A binder for this site on the nucleotidyltransferase domain-containing protein from Thermoprotei faced a mixed chemical problem. The largely helical surface set aromatic and aliphatic side chains among lysines and acidic residues, so that covering its nonpolar patches meant accommodating charges of both signs. The starting binder was a 116-residue nanobody.

Target sequence: MYSAFKYYSKPKGEVVSKLEKALRHEKNILLAIVFGSFVEFNKYRDIDLAVYTLRKDLGYLAKLSAKLELELGIPVDVVPIDEAPVTLRYKILTKGTVILERAEGIFEALLSQTLDELYILEHS

Starting nanobody: EVQLVESGGGLVQAGGSLRLFCAASGFILGNNLAAWLRQAPGKRREWVALILHNGRLLYADSVKDRFTISRDNAKNTVSLQMNSLKPEDTAIYFCAREIREPRFLWGQGTQVTVSS

Computed backbone of the complex, before any changes:
Amino acid sequence: MYSAFKYYSKPKGEVVSKLEKALRHEKNILLAIVFGSFVEFNKYRDIDLAVYTLRKDLGYLAKLSAKLELELGIPVDVVPIDEAPVTLRYKILTKGTVILERAEGIFEALLSQTLDELYILEHS
Amino acid sequence: EVQLVESGGGLVQAGGSLRLFCAASGFILGNNLAAWLRQAPGKRREWVALILHNGRLLYADSVKDRFTISRDNAKNTVSLQMNSLKPEDTAIYFCAREIREPRFLWGQGTQVTVSS
Repeated sequence: MYSAFKYYSKPKGEVVSKLEKALRHEKNILLAIVFGSFVEFNKYRDIDLAVYTLRKDLGYLAKLSAKLELELGIPVDVVPIDEAPVTLRYKILTKGTVILERAEGIFEALLSQTLDELYILEHS
Repeated sequence: EVQLVESGGGLVQAGGSLRLFCAASGFILGNNLAAWLRQAPGKRREWVALILHNGRLLYADSVKDRFTISRDNAKNTVSLQMNSLKPEDTAIYFCAREIREPRFLWGQGTQVTVSS
């Protein structure tokens, strides 16, 4: 009877700007990258947000997700980059949009580690 | 058959420059990720420079401001301009290109030797 695919189509630049501003207050977030349908398509159902954080406990990440959804009006799924499977990490780092980068070298280190892991898997 | 072929390596004095080239044959890679790696004798292979799909450039700290990676989609090539070369830059340099996420195609390597 009723297919409820709720999609959002706000201009992506507007969403990125709001998200970046909200994340500036999160001092534990050193790197933030949007990925998934938000990056790949003109319409999206949620925002997939990958973060590298000083705090990785599930309570913090769940509260962050809820806070960002409240501020944006769009569901935000928060993923810790360094705990993601290698193929997802590669996709996030190579195809995602970096929206916050507080510390020099973290993005490069994560990408280098990910590429090394993929090289080992391909040559095992 | 799809191949990557590196060229431009050789012997150079410290402070000198070299330009490496990586040509792809067999199909066009476009904006696919391109990278240069190097391996010195007795050391593990390390990433040197990358161009991501969106054009973002990344460099290892040891080569920042001295090396420049570039991609020429019309020629299906990637290059590495290496300036202010040091003996520590002596290595076999390998080109790598993403062909299908997350798979890479690798070149055979080209030797760069920097004498003091």

All structures and outcomes described here were model predictions, and none was tested experimentally. Residues are numbered sequentially along each chain, not by an antibody scheme. Every edit was made in the nanobody, on the running best, which was initially the starting design.

## Candidate 1

Leu57→Thr + Glu101→Asp altered a CDR2 leucine without steady target contact and a CDR3 glutamate that lay against target Tyr90 and Lys91 and formed a salt bridge with Lys95. Predicted affinity fell sharply. No reliable pose emerged. The shorter aspartate may have failed to reach the lysine, but neither edit was isolated.

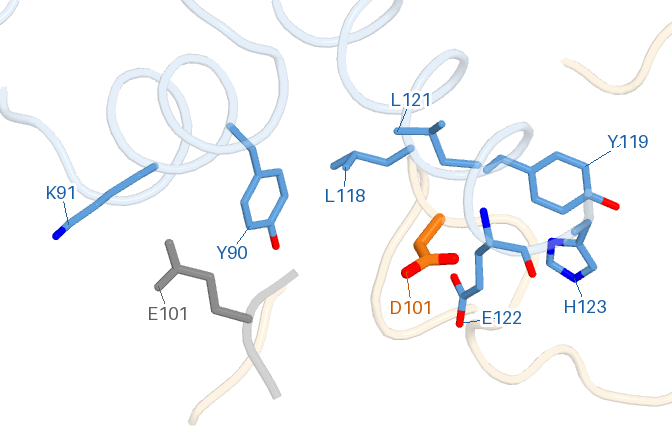
Glu101→Asp is overlaid on the earlier pose near target Tyr90 and Lys91, with the old side chain gray, the new one orange and target residues blue. These views use one predicted model apiece and draw its polar contacts as dashes; the text follows the consensus of the predictions, so the two can differ.

## Candidate 2

Glu101→Arg reversed the charge of the same partner of target Lys95. Set against the running best, its modelled binding was far inferior. The complex could not be placed with confidence, plausibly because arginine replaced a salt bridge with repulsion beside two target lysines.

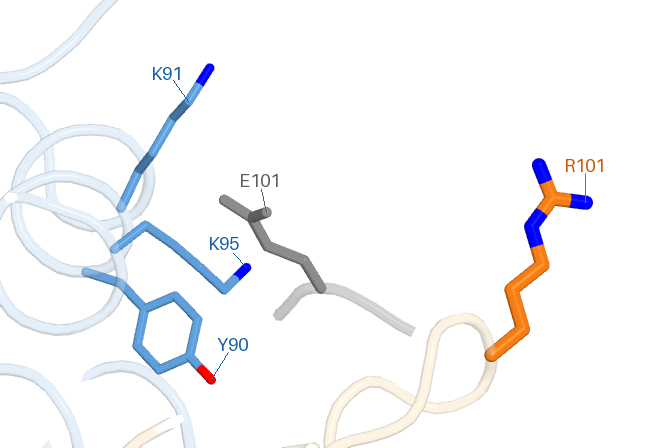
Glu101→Arg is overlaid on the earlier pose beside target Tyr90, Lys91 and Lys95.

## Candidate 3

Leu52→Phe enlarged a CDR2 residue that rested on target Phe107. In simulations, the variant was predicted to bind less favorably than the running best. Its pose was uncertain, and the rigid ring may have been too bulky for this space.

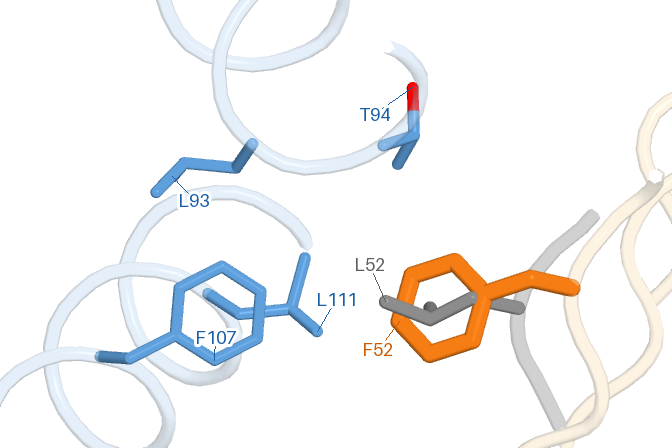
Leu52→Phe is shown with target Leu93, Thr94, Phe107 and Leu111.

## Candidate 4

Phe104→Asn replaced a CDR3 ring that contacted target Tyr90 and Leu115. The variant was predicted to be a worse binder than the running best. No dependable pose was obtained; a small polar amide probably covered this hydrophobic patch poorly.

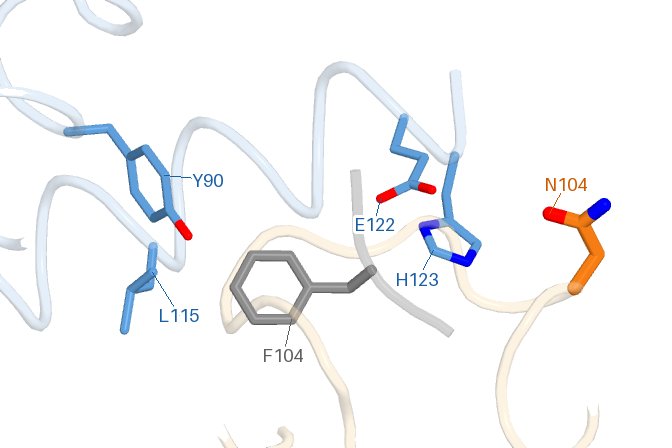
Phe104→Asn is overlaid on the earlier pose near target Tyr90 and Leu115.

## Candidate 5

His53→Phe changed a CDR2 residue lying against target Lys95. Once it was made, the modelled interaction was about as strong as before, and the edit was not retained. Phenylalanine kept the contact, while nanobody Trp47 gained a hydrogen bond to target Ser112. Histidine's polar atoms therefore seemed dispensable.

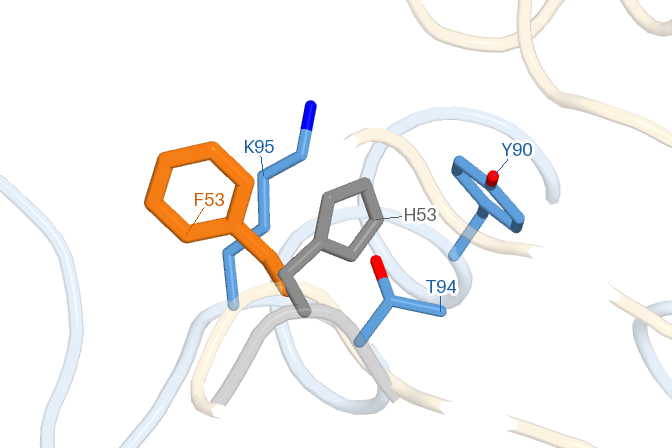
His53→Phe is shown with target Tyr90, Thr94 and Lys95.

## Candidate 6

Glu98→Val + Pro102→Tyr altered two CDR3 residues. The glutamate had packed against and hydrogen-bonded to target Tyr90 and paired with Lys95, while the proline had touched Tyr90 and Leu118. Here the edits greatly lowered predicted binding. Without a credible pose, lost polar contacts and added bulk both remained possible causes.

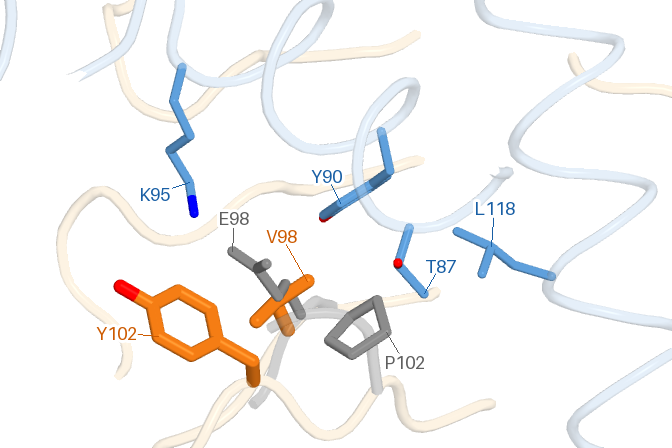
Glu98→Val + Pro102→Tyr is overlaid on the earlier pose with target Thr87, Tyr90, Lys95 and Leu118.

## Candidate 7

Leu52→Ile moved the branch point of the side chain resting on target Phe107. Predicted affinity rose, and this candidate became the running best. Isoleucine reached target Thr94 as well as Phe107, although nanobody Leu33 lost its own Thr94 contact. Nanobody Leu50 and Leu58 gained contacts with target Leu115 and Leu111, respectively, and Arg56 added a salt bridge to target Glu108. Branching nearer the backbone apparently seated CDR2 more closely.

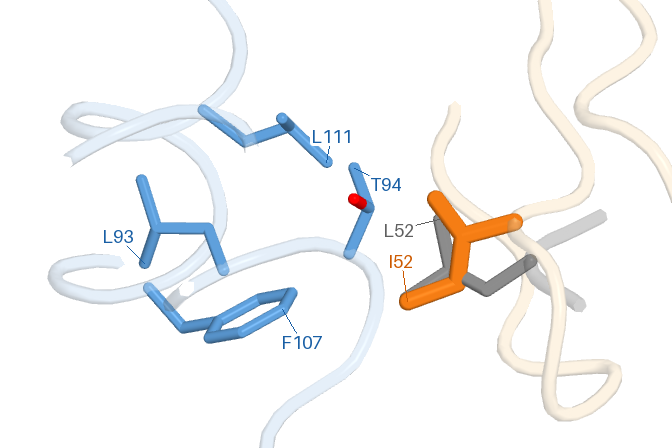
Leu52→Ile is shown with target Leu93, Thr94, Phe107 and Leu111.

## Candidate 8

Pro102→Phe replaced a proline that now touched target Thr87, Tyr90 and Leu118. Compared with the running best, computed binding was inferior. Phenylalanine kept those contacts and added target Lys91, with which nanobody Glu101 also formed a salt bridge. However, nanobody Glu98 lost its bridge to target Lys95, Glu101 its packing on target Tyr90, and Arg45 its packing on target Tyr119. The larger ring seemed to displace its neighbors.

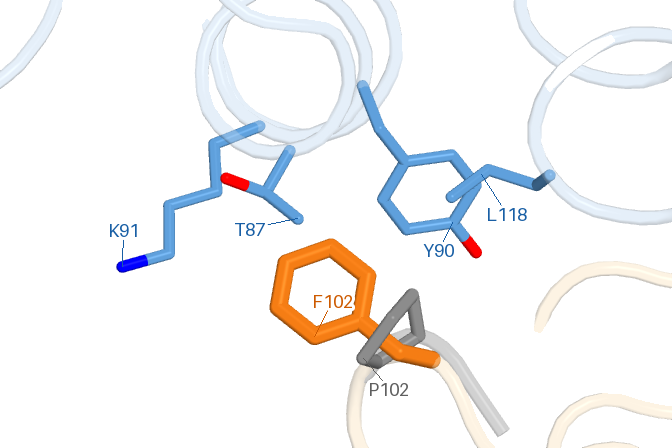
Pro102→Phe is shown with target Thr87, Tyr90, Lys91 and Leu118.

## Candidate 9

His53→Pro removed the imidazole lying against target Lys95. The modelled complex formed less favorably than that of the running best. Proline still touched the lysine, but a backbone hydrogen bond from nanobody Phe104 to target Glu122 disappeared. Proline may have constrained CDR2, though the contacts offered no clear explanation.

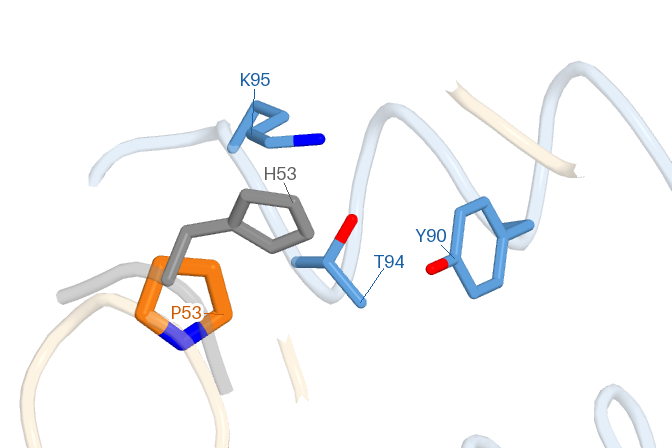
His53→Pro is shown with target Tyr90, Thr94 and Lys95.

## Candidate 10

Glu98→Val, now alone, removed the carboxylate that engaged target Tyr90 and Lys95. The variant was expected to be a far worse binder than the running best. It had no reliable pose, presumably because valine could supply neither the hydrogen bond nor the salt bridge. This edit could have sufficed to explain candidate 6.

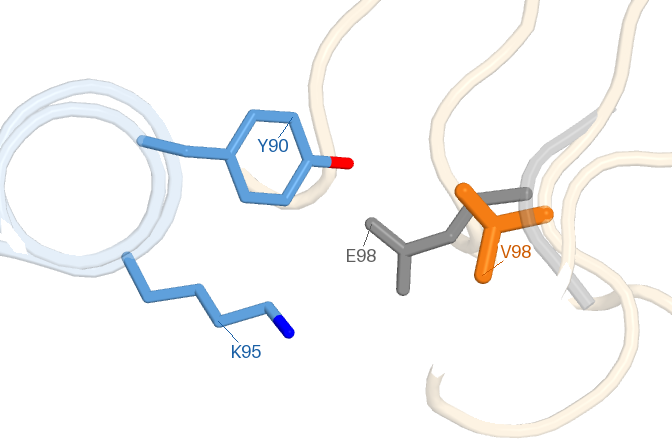
Glu98→Val is overlaid on the earlier pose beside target Tyr90 and Lys95.

## Candidate 11

His53→Pro + Glu101→Asp changed two residues contacting target Lys95, the glutamate also touching Tyr90 and Lys91. With both made, the predicted interaction was severely undermined, and the pose was unresolved. The loss exceeded that from proline alone and echoed candidate 1, suggesting that the acid's length mattered, although aspartate was never tried by itself.

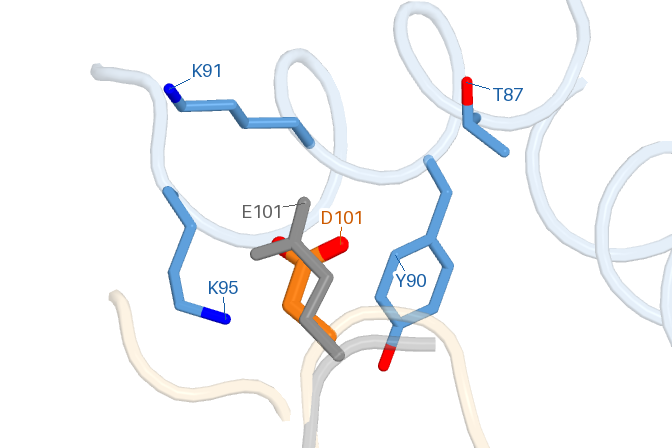
Glu101→Asp is shown with target Thr87, Tyr90, Lys91 and Lys95.

## Candidate 12

Arg56→His replaced a CDR2 arginine that lay on target Phe107 and bridged the target's Glu101 and Glu108. Here the edit lowered computed binding steeply. No trustworthy pose resulted. Shorter and mostly uncharged, histidine was probably unable to span the two acids.

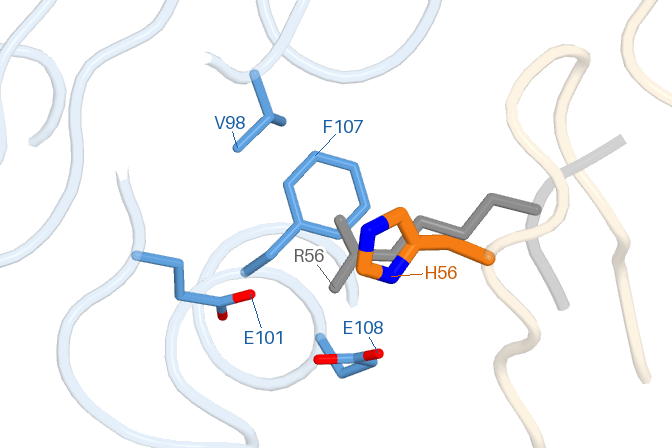
Arg56→His is shown with target Val98, Glu101, Phe107 and Glu108.

## Candidate 13

His53→Pro + Arg103→Lys altered the histidine on target Lys95 and a CDR3 arginine that only grazed target Glu122. Predicted affinity stayed about the same, and the pair was not kept. Proline touched target Thr94 and Lys95, lysine made no steady contact, and nanobody Phe104 again lost its backbone bond to target Glu122. Lysine may have offset the cost of proline, by a route that remained unclear.

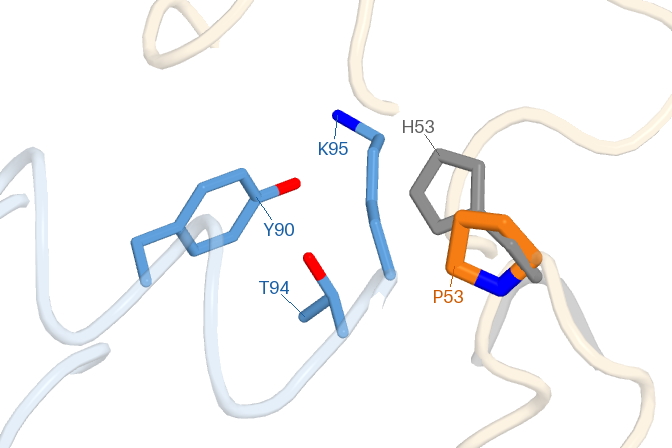
His53→Pro is shown with target Tyr90, Thr94 and Lys95.

## Candidate 14

Leu29→Phe enlarged a CDR1 residue with no persistent target contact. Its modelled binding proved superior, making it the new running best. Phenylalanine also stayed clear of the target, so the contacts did not explain the gain; better packing within the nanobody was one possibility. The backbone bond from nanobody Phe104 to target Glu122 was lost here too, suggesting that it was inessential.

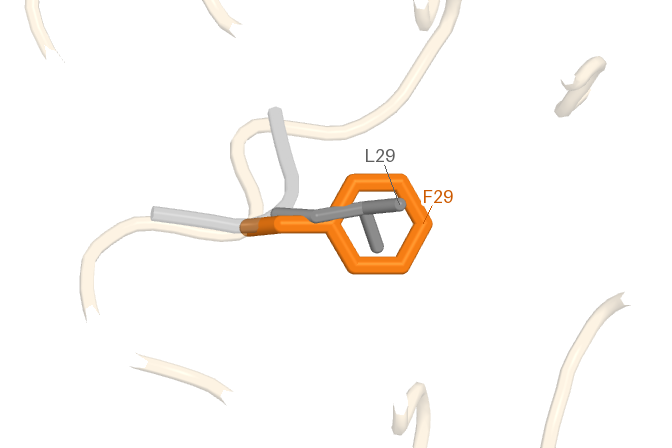
Leu29→Phe is shown with no target residue close enough to be drawn.

## Candidate 15

Ile52→Asn + Arg56→Glu replaced the isoleucine on target Thr94 and Phe107 and the arginine that touched Phe107 and paired with the target's Glu101 and Glu108. In simulations, the variant was predicted to bind far less favorably than the running best and lacked a convincing pose. A polar amide on a hydrophobic patch and an acid facing two acids were both plausible liabilities, but their effects could not be separated.

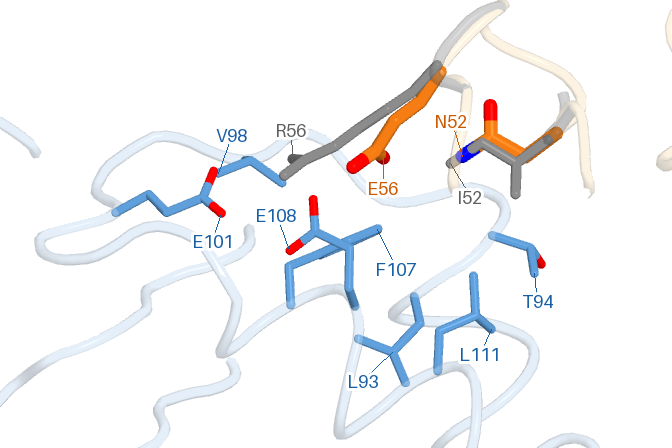
Ile52→Asn + Arg56→Glu is overlaid on the earlier pose near target Thr94, Glu101, Phe107 and Glu108.

## Candidate 16

Arg100→Ser + Arg103→Lys changed two CDR3 arginines, the first without steady target contact and the second just brushing target Glu122. The variant was predicted to be a better binder and became the running best. Neither new residue held a target contact. Reduced positive charge near the target's lysines, or altered loop flexibility, might have helped, but neither edit could be credited alone.

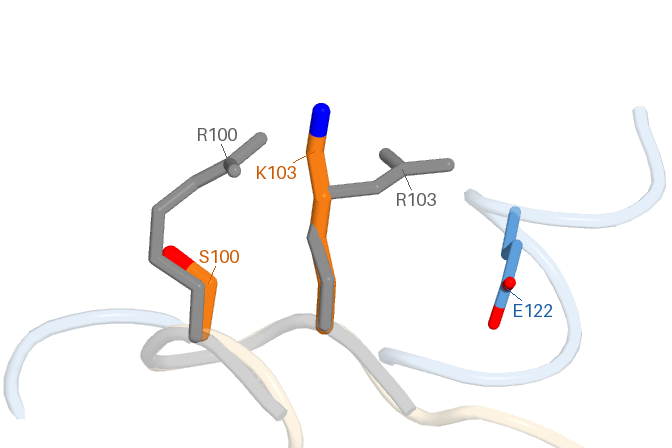
Arg100→Ser + Arg103→Lys is shown with target Glu122.

## Candidate 17

Ile52→Leu restored the original residue in place of the isoleucine touching target Thr94 and Phe107. Once it was made, the modelled interaction was greatly weakened, and the edit was discarded. Leucine touched only Phe107, and nanobody Arg56 lost its bridge to target Glu108. Nanobody Trp47 traded its contacts with target Leu115 and Asp116 for packing and a hydrogen bond at Ser112. As in candidate 7, side-chain shape here appeared to govern the seating of neighboring residues.

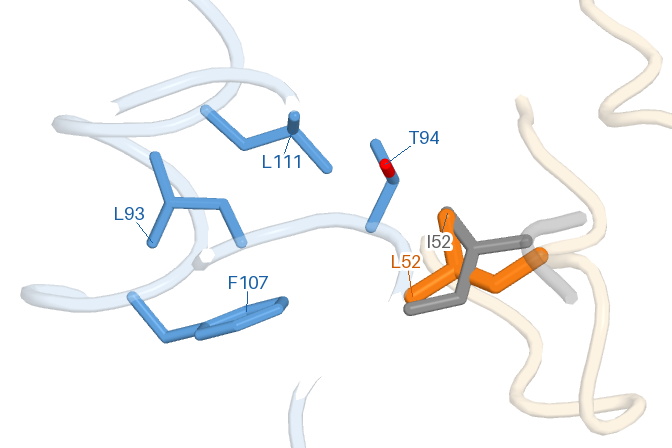
Ile52→Leu is shown with target Leu93, Thr94, Phe107 and Leu111.

## The resulting design

Candidate 16 was the best overall, carrying Leu29→Phe + Leu52→Ile + Arg100→Ser + Arg103→Lys. It was predicted to bind far better than the starting nanobody, with moderate confidence in the modelled interface.

Final nanobody: EVQLVESGGGLVQAGGSLRLFCAASGFIFGNNLAAWLRQAPGKRREWVALIIHNGRLLYADSVKDRFTISRDNAKNTVSLQMNSLKPEDTAIYFCAREISEPKFLWGQGTQVTVSS

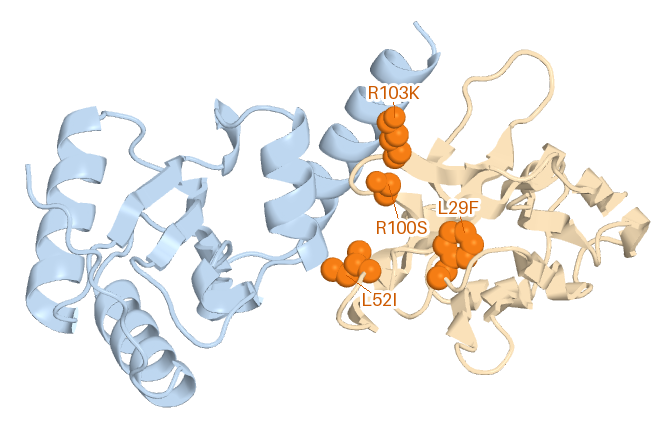
The whole final complex is shown with the target pale blue, the nanobody pale orange and the side chains that differ from the start as orange spheres.

The predictions favored a binder that matched two oppositely charged regions with long side chains: glutamates at nanobody positions 98 and 101 facing target Tyr90 and Lys95, and arginine at 56 spanning the target's Glu101 and Glu108. For nonpolar packing they favored isoleucine at 52 against target Thr94 and Phe107, compact proline at 102 against target Tyr90 and Leu118, and phenylalanine at 104 over target Tyr90 and Leu115. Nanobody Leu33, Arg45, Trp47, Leu50, Leu58 and Trp106 also contributed contacts but were never varied.

Position 53 accepted either histidine or phenylalanine, while Phe29 and the Ser100 and Lys103 pair were favored without steady target contact. The predictions argued against removing, reversing or probably shortening the paired charges, placing aromatic bulk at 52 or 102, returning to leucine at 52, and substituting a small polar residue at 104.